A minibinder for a Megasphaera CRISPR type III-associated protein

The binder covers a patch of helices, strands and loops on a CRISPR type III-associated protein domain-containing protein from Megasphaera. The patch mixes acidic, small polar and hydrophobic side chains. All structures and binding effects here are model predictions, and experiments could show otherwise.

Target sequence, possibly one domain of the protein: MEYEVRIKTESPLCLNSGKADVNVDADIVHDALGLPYFPGKRLRGLLYESAVEVVEMAELCEKNFVERKTVEELFNKRADSTVELIVPNFHLEDYQDMAKEWKYLQSTFSGLIRPESVLQTYTSIRFQTALDTDGTAKETSLRNIRVLDSDLTFVGKIQVNGGENRHDQALALAVSNLRRAGMNRNRGFGRLACTMKKQDTLFNQIFSKRGRR

Starting binder: MFRVLKIIIKKYIKLLEQLENGDYKKVGKELRIIQKQMEIVLEAYAEQTGEDPEDVEKEFRDLEEETKKALKR

Structure prediction before any mutation:
């Protein structure tokens, strides 16, 4: 099965490439045109964490609407799994047309519009200091962090091959529960709103069914 | 060119709002960069449409107002 998934940033999002503190280069992953994207490998890991959270909540509530075995099968954490979950890189909404416009600008104004210029349209610089809590009169460890802007939508098609309907249901729950990503989450960063095509149909199957135990 | 223009105008308006909130040191460099990009994109838009500068400026002001309204909800 193939499902369109949409991820909207609801606050600035710090998706660095593994460099922790100081970065003279942009931390945000982007393509050759400078357009940011959400790496599929990172998104897959976030979806796994989200799915585990949903299982833990179900277990705490003594419910079985999603089982740990199903999540482990979906994310290939079991040796006996026949399920293939493919999470591609997610690109900005309307990527094909957007990329054509930026490519034209870069070819026509090549000395003025570069991939860095494109990235700057979708990102912001944030300042962090180790002493920002005490109002120090002098900045002693100011850092520049590049973050994705809020109100950006990333789109991709996730594939679930070789699974049963319960695997698709687990994916929908994981997508729906994915609310945060990246660094500085406790400072209001990294809020997400995620949706999956046909999620309402899958949720009705989970929560309207009877006779399951 | 329309999609890039919309994104740049949205970014520009967001930066202006941050400036109005007294964050000048924080946003001043970013604002200058976005203003320059916007000038280039408007030039590209005019070239692609063949419209005269006065018509392009009117379309820019209309799109700016639409974007301000959309961001305020």
């Amino acid at each position: 099965m193939e499902y369109e998934v949409r991820i909207k940033t609801e606050s600035p999002l710090c998706l660095n490439s593994g460099k922790a503190d100081v970065n003279v280069d942009a931390d945000i992953v982007h393509d050759a045109l400078g357009l940011p994207y959400f790496p599929g490998k990172r998104l897959r890991g976030l979806l796994y964490e989200s799915a585990v959270e949903v299982v833990e909540m179900a277990e705490l509530c003594e419910k079985n609407f999603v089982e740990r075995k199903t999540v482990e099968e979906l994310f290939n954490k079991r040796a006996d799994s026949t399920v293939e979950l493919i999470v591609p890189n997610f690109h900005l909404e309307d990527y094909q047309d957007m990329a054509k416009e930026w490519k034209y600008l870069q070819s026509t104004f090549s000395g003025l519009i570069r991939p860095e210029s494109v990235l700057q349209t979708y990102t912001s610089i944030r300042f962090q200091t180790a002493l920002d809590t005490d109002g120090t009169a002098k900045e002693t460890s100011l850092r520049n962090i590049r973050v994705l802007d809020s109100d950006l939508t990333f789109v991709g098609k996730i594939q679930v091959n070789g699974g049963e309907n319960r695997h698709d249901q687990a994916l929908a729950l994981a997508v729906s529960n994915l609310r945060r990503a990246g660094m500085n989450r406790n400072r209001g960063f990294g809020r997400l709103a995620c949706t999956m095509k046909k999620q309402d149909t899958l949720f009705n199957q989970i929560f309207s069914k009877r006779g399951r135990r | 060119m329309f999609r890039v223009l919309k994104i740049i105008i949205k970014k520009y308006i967001k930066l202006l709002e941050q400036l109005e909130n007294g964050d000048y040191k924080k946003v001043g460099k970013e604002l200058r960069i976005i203003q320059k990009q916007m000038e280039i994109v408007l030039e590209a838009y005019a070239e692609q449409t063949g419209e005269d500068p006065e018509d392009v400026e009117k379309e820019f002001r209309d799109l700016e107002e639409e974007t301000k309204k959309a961001l305020k909800r």

The binder has 73 residues and carries every replacement; any residue named with a higher number is the target's. Each step is made from, and compared with, the current lead, which at first is the starting binder.

1. Q: In what direction, if any, would Q18R move predicted binding? A: No direction; it stays about level. Q18, in the binder's first helix, only grazes target R126. Arginine puts a like charge nearby, apparently at little cost. The current lead keeps Q18.

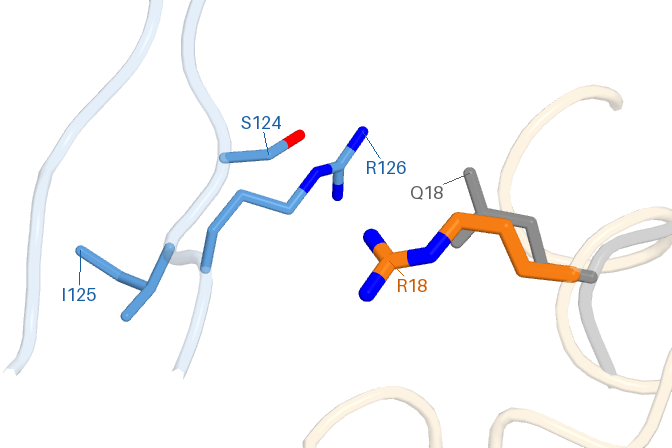
Q18R beside target S124, I125 and R126, with the old side chain gray, the new one orange and target residues blue. Throughout, dashed lines are the polar contacts of just the one model drawn; the text follows the consensus of the predictions, so the two can differ.

2. Q: For modelled binding, is the E47I variant an upgrade or a downgrade? A: Neither; a sideways move. E47, in the second helix, brushes target Y104, and isoleucine brushes Y104 and F109. Such glancing contact probably buries too little to reward a hydrophobic residue. E47 stays.

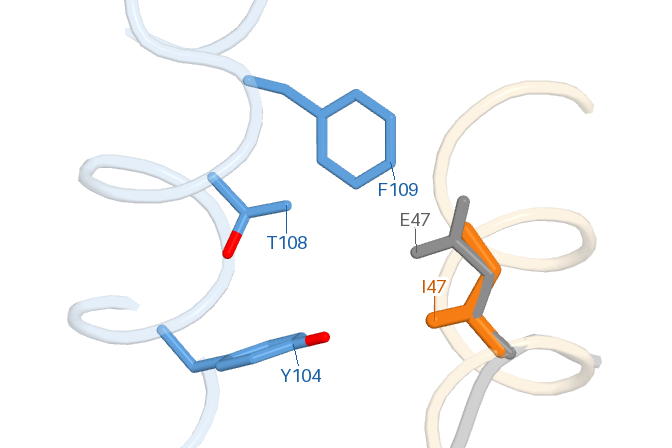
E47I near target Y104, T108 and F109.

3. Q: Do I34V, E47Y and Q48M together favour predicted binding or disfavour it? A: They disfavour it and are dropped. In the second helix, valine loses I34's light contact with target Q120 and T121, while positions 47 and 48 meet Y104 much as before. Binder M1 loses its backbone hydrogen bond to E101 and yields its packing on Y104 and L105 to F2. No single replacement can be blamed.

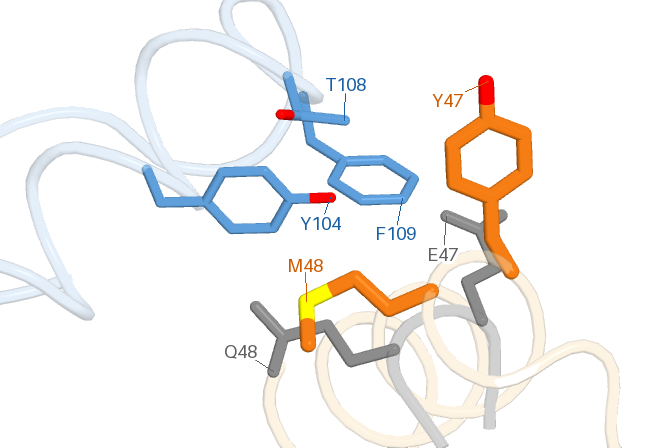
Q48M and E47Y near target Y104, T108 and F109.

4. Q: Which way, if any, would K11Y, K26D and I34H move computed binding? A: Sharply downward, so the current lead stands. The complex can no longer be modelled reliably, leaving the new contacts unknown. K11, in the first helix, hydrogen-bonds to target S124 and the T123 backbone and forms a salt bridge with D149. Losing this network may outweigh removing K26's positive charge near R126, though the effects cannot be separated.

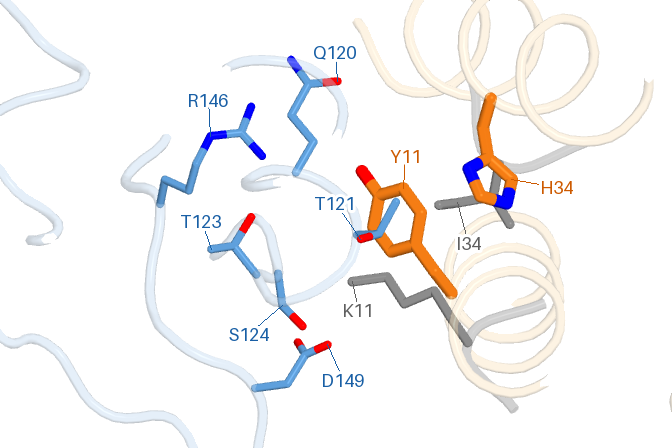
K11Y and I34H with target Q120, T121, T123, S124, R146 and D149.

5. Q: Is the K11A, I40V, E43A variant a predicted upgrade or downgrade? A: A large downgrade, and it is discarded. Alanine at 11 rests against target T121 but cannot make lysine's polar bonds. In the second helix, V40 keeps isoleucine's partners, F109, L112 and I113, while A43 loses glutamate's contact with F109. Losing K11 is again a plausible cause, though not an isolated one.

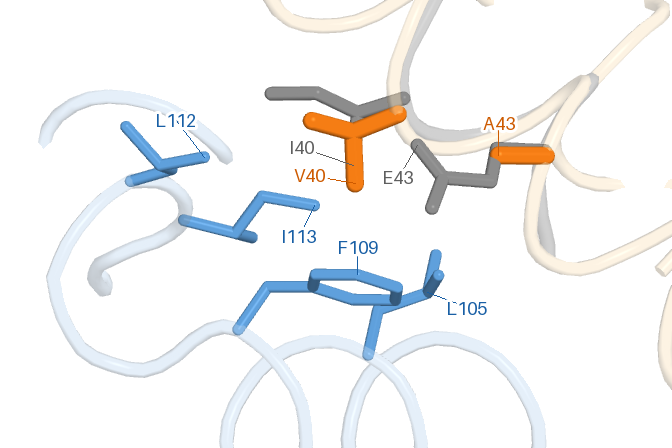
I40V and E43A near target L105, F109, L112 and I113.

6. Q: Does K10Q favour modelled binding or disfavour it? A: It favours it, and this variant becomes the current lead. In the first helix, glutamine keeps lysine's hydrogen bond to the target D151 backbone but gives up the salt bridge and packing there. Binder L71 now lies against D151, while K14 and E30 lose hydrogen bonds to the target backbone. These contacts do not clearly explain the gain, but position 10 seems to need no charge.

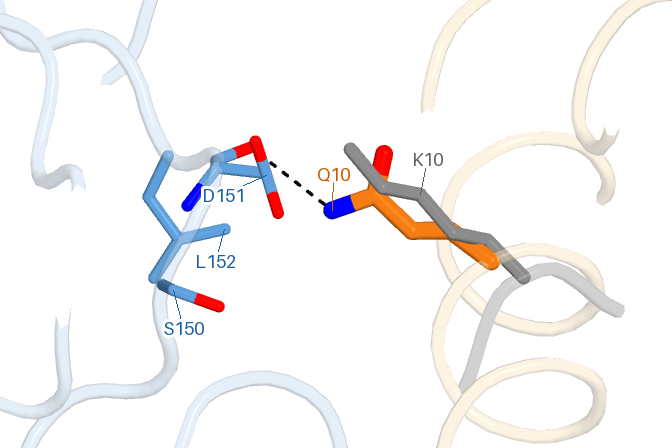
K10Q beside target S150, D151 and L152.

7. Q: In what direction, if any, would Q10A move expected binding? A: Downward. Alanine's methyl group cannot hydrogen-bond to the target D151 backbone and finds no lasting contact. Lysine and glutamine both make that bond, which suggests that a long donor side chain is useful here. Q10 stays.

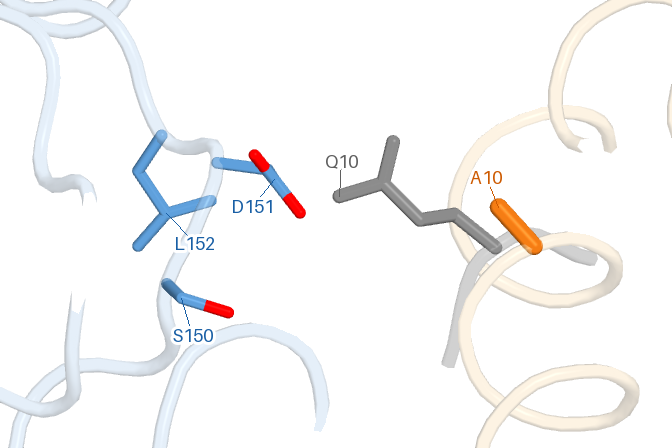
Q10A beside target S150, D151 and L152.

8. Q: For computed binding, is the F2A, R3L, Q18K variant an upgrade or a downgrade? A: A large downgrade, leaving the current lead in place. The binder sits differently, and none of the new residues holds the target. F2 and Q18 had only marginal contacts, but R3, early in the first helix, formed salt bridges with target D94, D97 and E101. Leucine probably suits that acidic cluster poorly, though it is not tried alone.

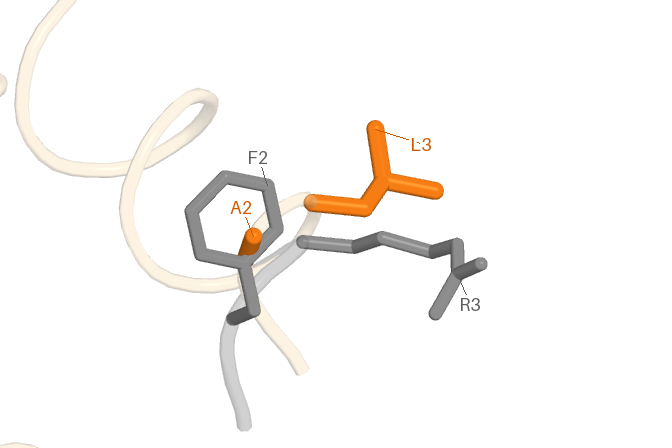
R3L and F2A, with the old binder overlaid on the new pose and no target residue close enough to draw.

9. Q: Does K14R favour predicted binding or disfavour it? A: It disfavours it. K14, in the first helix, hydrogen-bonds to target S150 and both packs and pairs charges with D151. Arginine keeps those D151 contacts and bonds to the S150 backbone, but binder Q10 and L71 lose their hold on D151. The bulkier guanidinium group may crowd this corner. K14 stays.

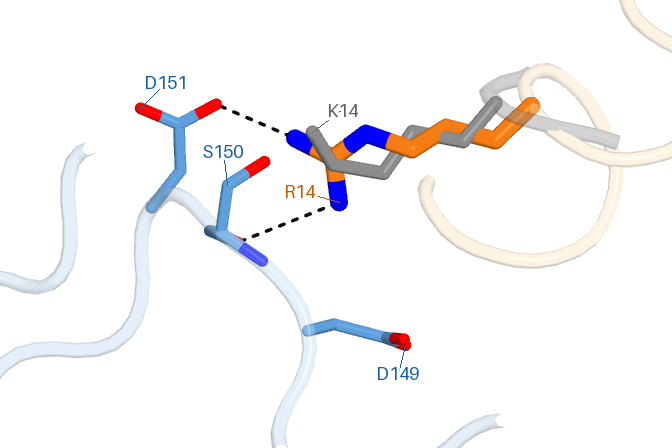
K14R beside target D149, S150 and D151.

10. Q: Which way, if any, would R3K, K11R and Q48V move modelled binding? A: Downward, so none is kept. K3 retains the salt bridges to target D94 and D97 but loses the one to E101 and the packing on M98 and E101. R11 still pairs with D149 but no longer hydrogen-bonds to S124 or the Q120 backbone. V48 sits closer against Y104, while binder M1 lets go of E101 and Y104. Conserving charge does not appear to be enough.

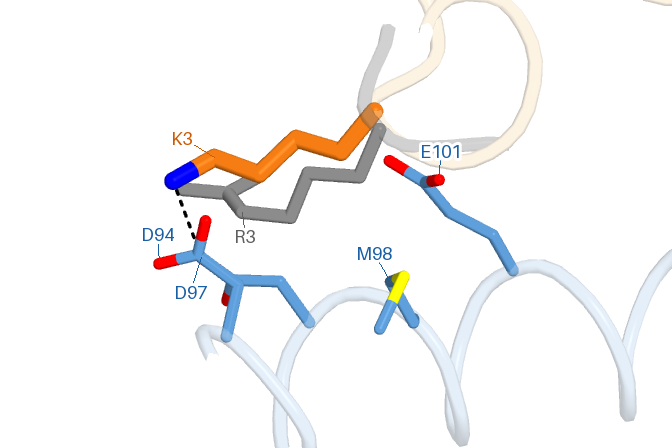
R3K among target D94, D97, M98 and E101.

11. Q: Is the R3V, I7L, Q37D variant a predicted upgrade or downgrade? A: A large downgrade, and it is set aside. V3 packs against target M98 but has no charge for the acidic cluster. Position 7, in the first helix, trades T121 for M98 while keeping Y122. In the second helix, D37 loses glutamine's hydrogen bonds to T121 and the S117 backbone and brings a charge near hydrophobic I113. Any of these could contribute.

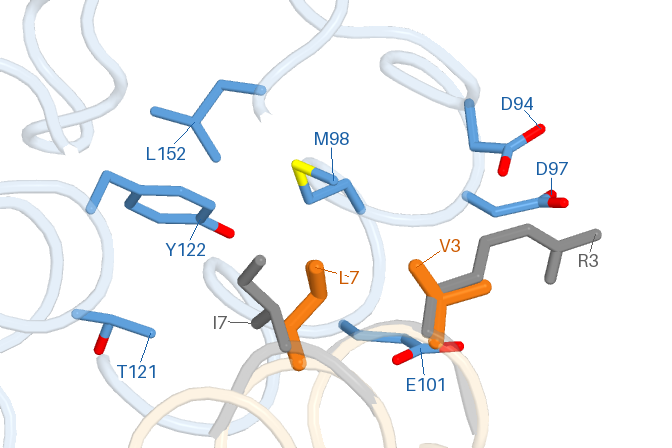
R3V and I7L near target D94, D97, M98, E101, T121 and Y122.

12. Q: Does I33L favour computed binding or disfavour it? A: Neither, it seems. Both side chains only skim target Q120 from the second helix, so the difference in branching probably matters little. I33 stays.

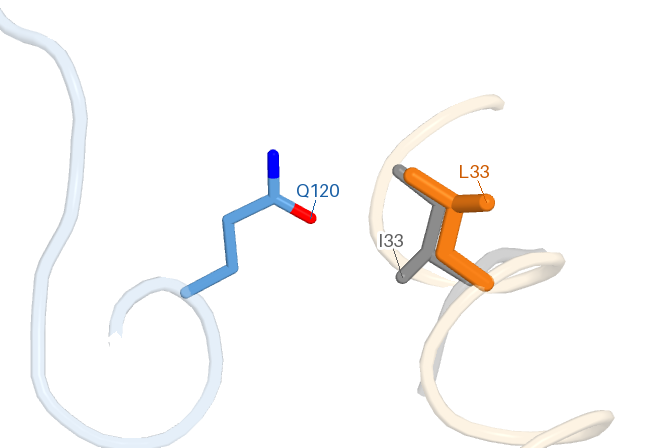
I33L beside target Q120.

13. Q: In what direction, if any, would M1Y, I8H and I40M move predicted binding? A: Steeply downward, and all are dropped. At the binder's N-terminus, tyrosine loses methionine's packing on target E101, Y104 and L105 and its backbone hydrogen bond to E101. H8 presses a polar ring against W102 and T121, which isoleucine only grazed, while M40 keeps the same hydrophobic partners. The detached terminus is a plausible but unproven cause.

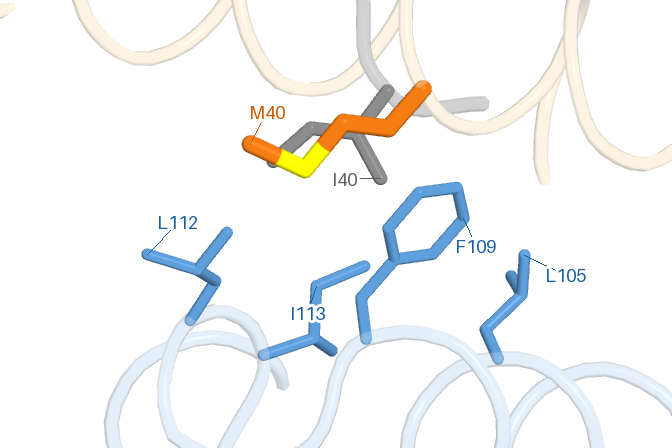
I40M near target L105, F109, L112 and I113.

14. Q: For modelled binding, is the F2K, R3H, Q37V variant an upgrade or a downgrade? A: An upgrade, and all three replacements join K10Q in the current lead. Position 2 still only brushes target E101. H3 gives up arginine's salt bridges but packs against D94, D97, M98 and E101 and hydrogen-bonds to E101. V37 exchanges glutamine's hydrogen bonds for hydrophobic contact with W102 and I113. Close fit may matter more than charge or polar bonds at these sites, though the credit cannot be divided.

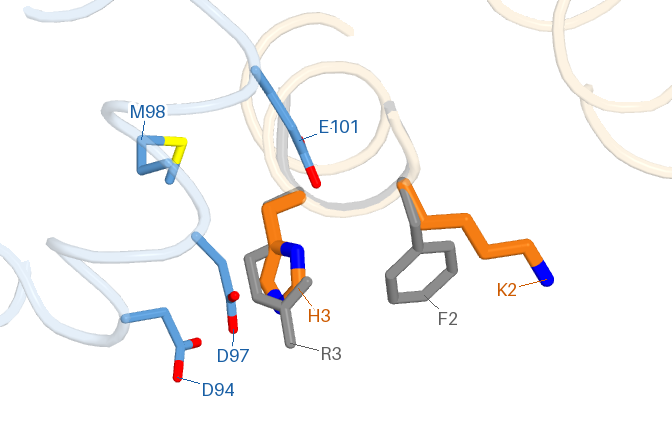
R3H and F2K near target D94, D97, M98 and E101.

15. Q: Does I7K favour expected binding or disfavour it? A: It disfavours it. Isoleucine nestles against target T121 and Y122. Lysine shifts to M98 and Y122, as leucine did, and brings a charge that finds no salt bridge. Isoleucine's shape and nonpolar character probably fit better, and I7 stays.

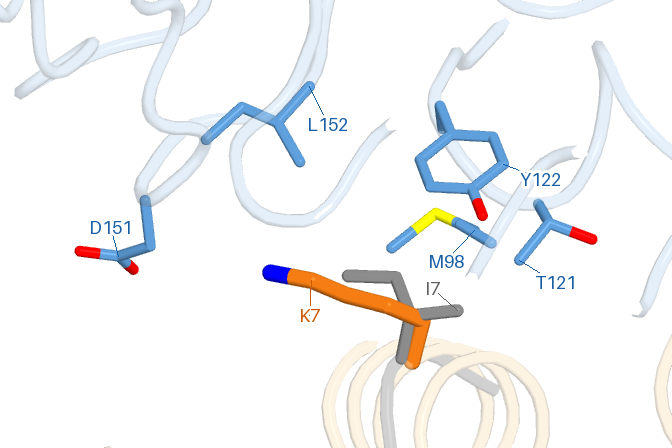
I7K near target M98, T121 and Y122.

16. Q: Which way, if any, would Q35S move computed binding? A: Neither way; it stays about level. Neither side chain at this second-helix position holds a contact with the target. Binder E30 loses its hydrogen bond to the I125 backbone at no evident cost. Q35 stays.

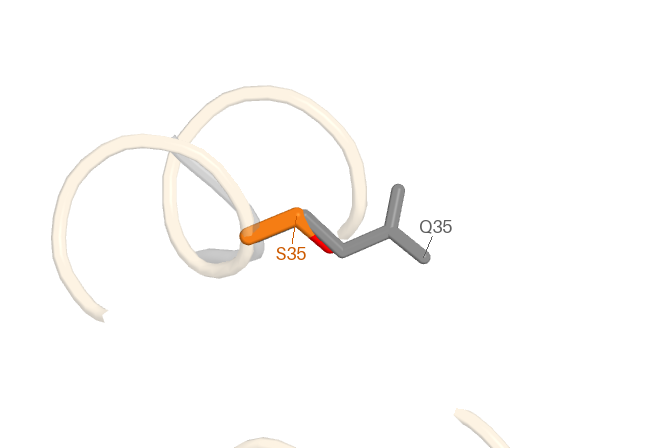
Q35S, with no target residue close enough to draw.

The best design overall comes from step 14 and carries F2K, R3H, K10Q and Q37V. It is predicted to bind better than the starting binder, and its interface is modelled with confidence.

Final binder: MKHVLKIIIQKYIKLLEQLENGDYKKVGKELRIIQKVMEIVLEAYAEQTGEDPEDVEKEFRDLEEETKKALKR

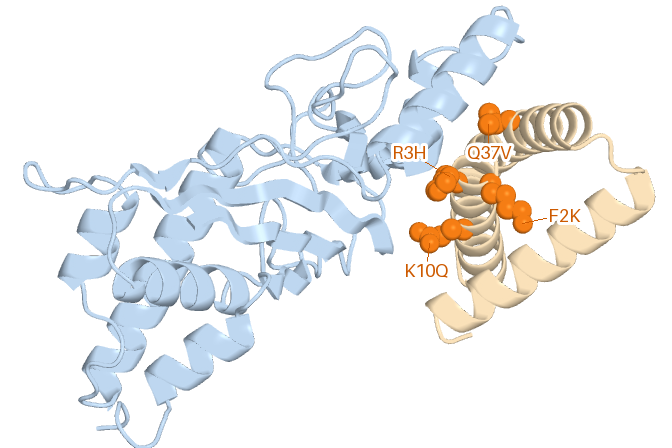
The final complex, with the target pale blue, the binder pale orange and side chains that differ from the start as orange spheres.

The predictions favour a first helix that meets the target's acidic and polar residues precisely: glutamine at 10 for the D151 backbone, lysine at 11 for T123, S124 and D149, and lysine at 14 for S150 and D151. At position 3, the best design has a histidine that packs into the acidic cluster and hydrogen-bonds to E101. Hydrophobic side chains carry much of the rest: M1 on target Y104 and L105, V4 on W102, I7 on T121 and Y122, V37 on W102 and I113, and I40 and A44 around F109.

Taken singly, the replacements to avoid are lysine at 7, alanine at 10 and arginine at 14. Grouped replacements also caution, less firmly, against replacing M1 or K11, putting an aliphatic residue at 3, or placing an acid at 37. The single replacements tried at 18, 33, 35 and 47, all at the rim of the interface or beyond it, make little predicted difference.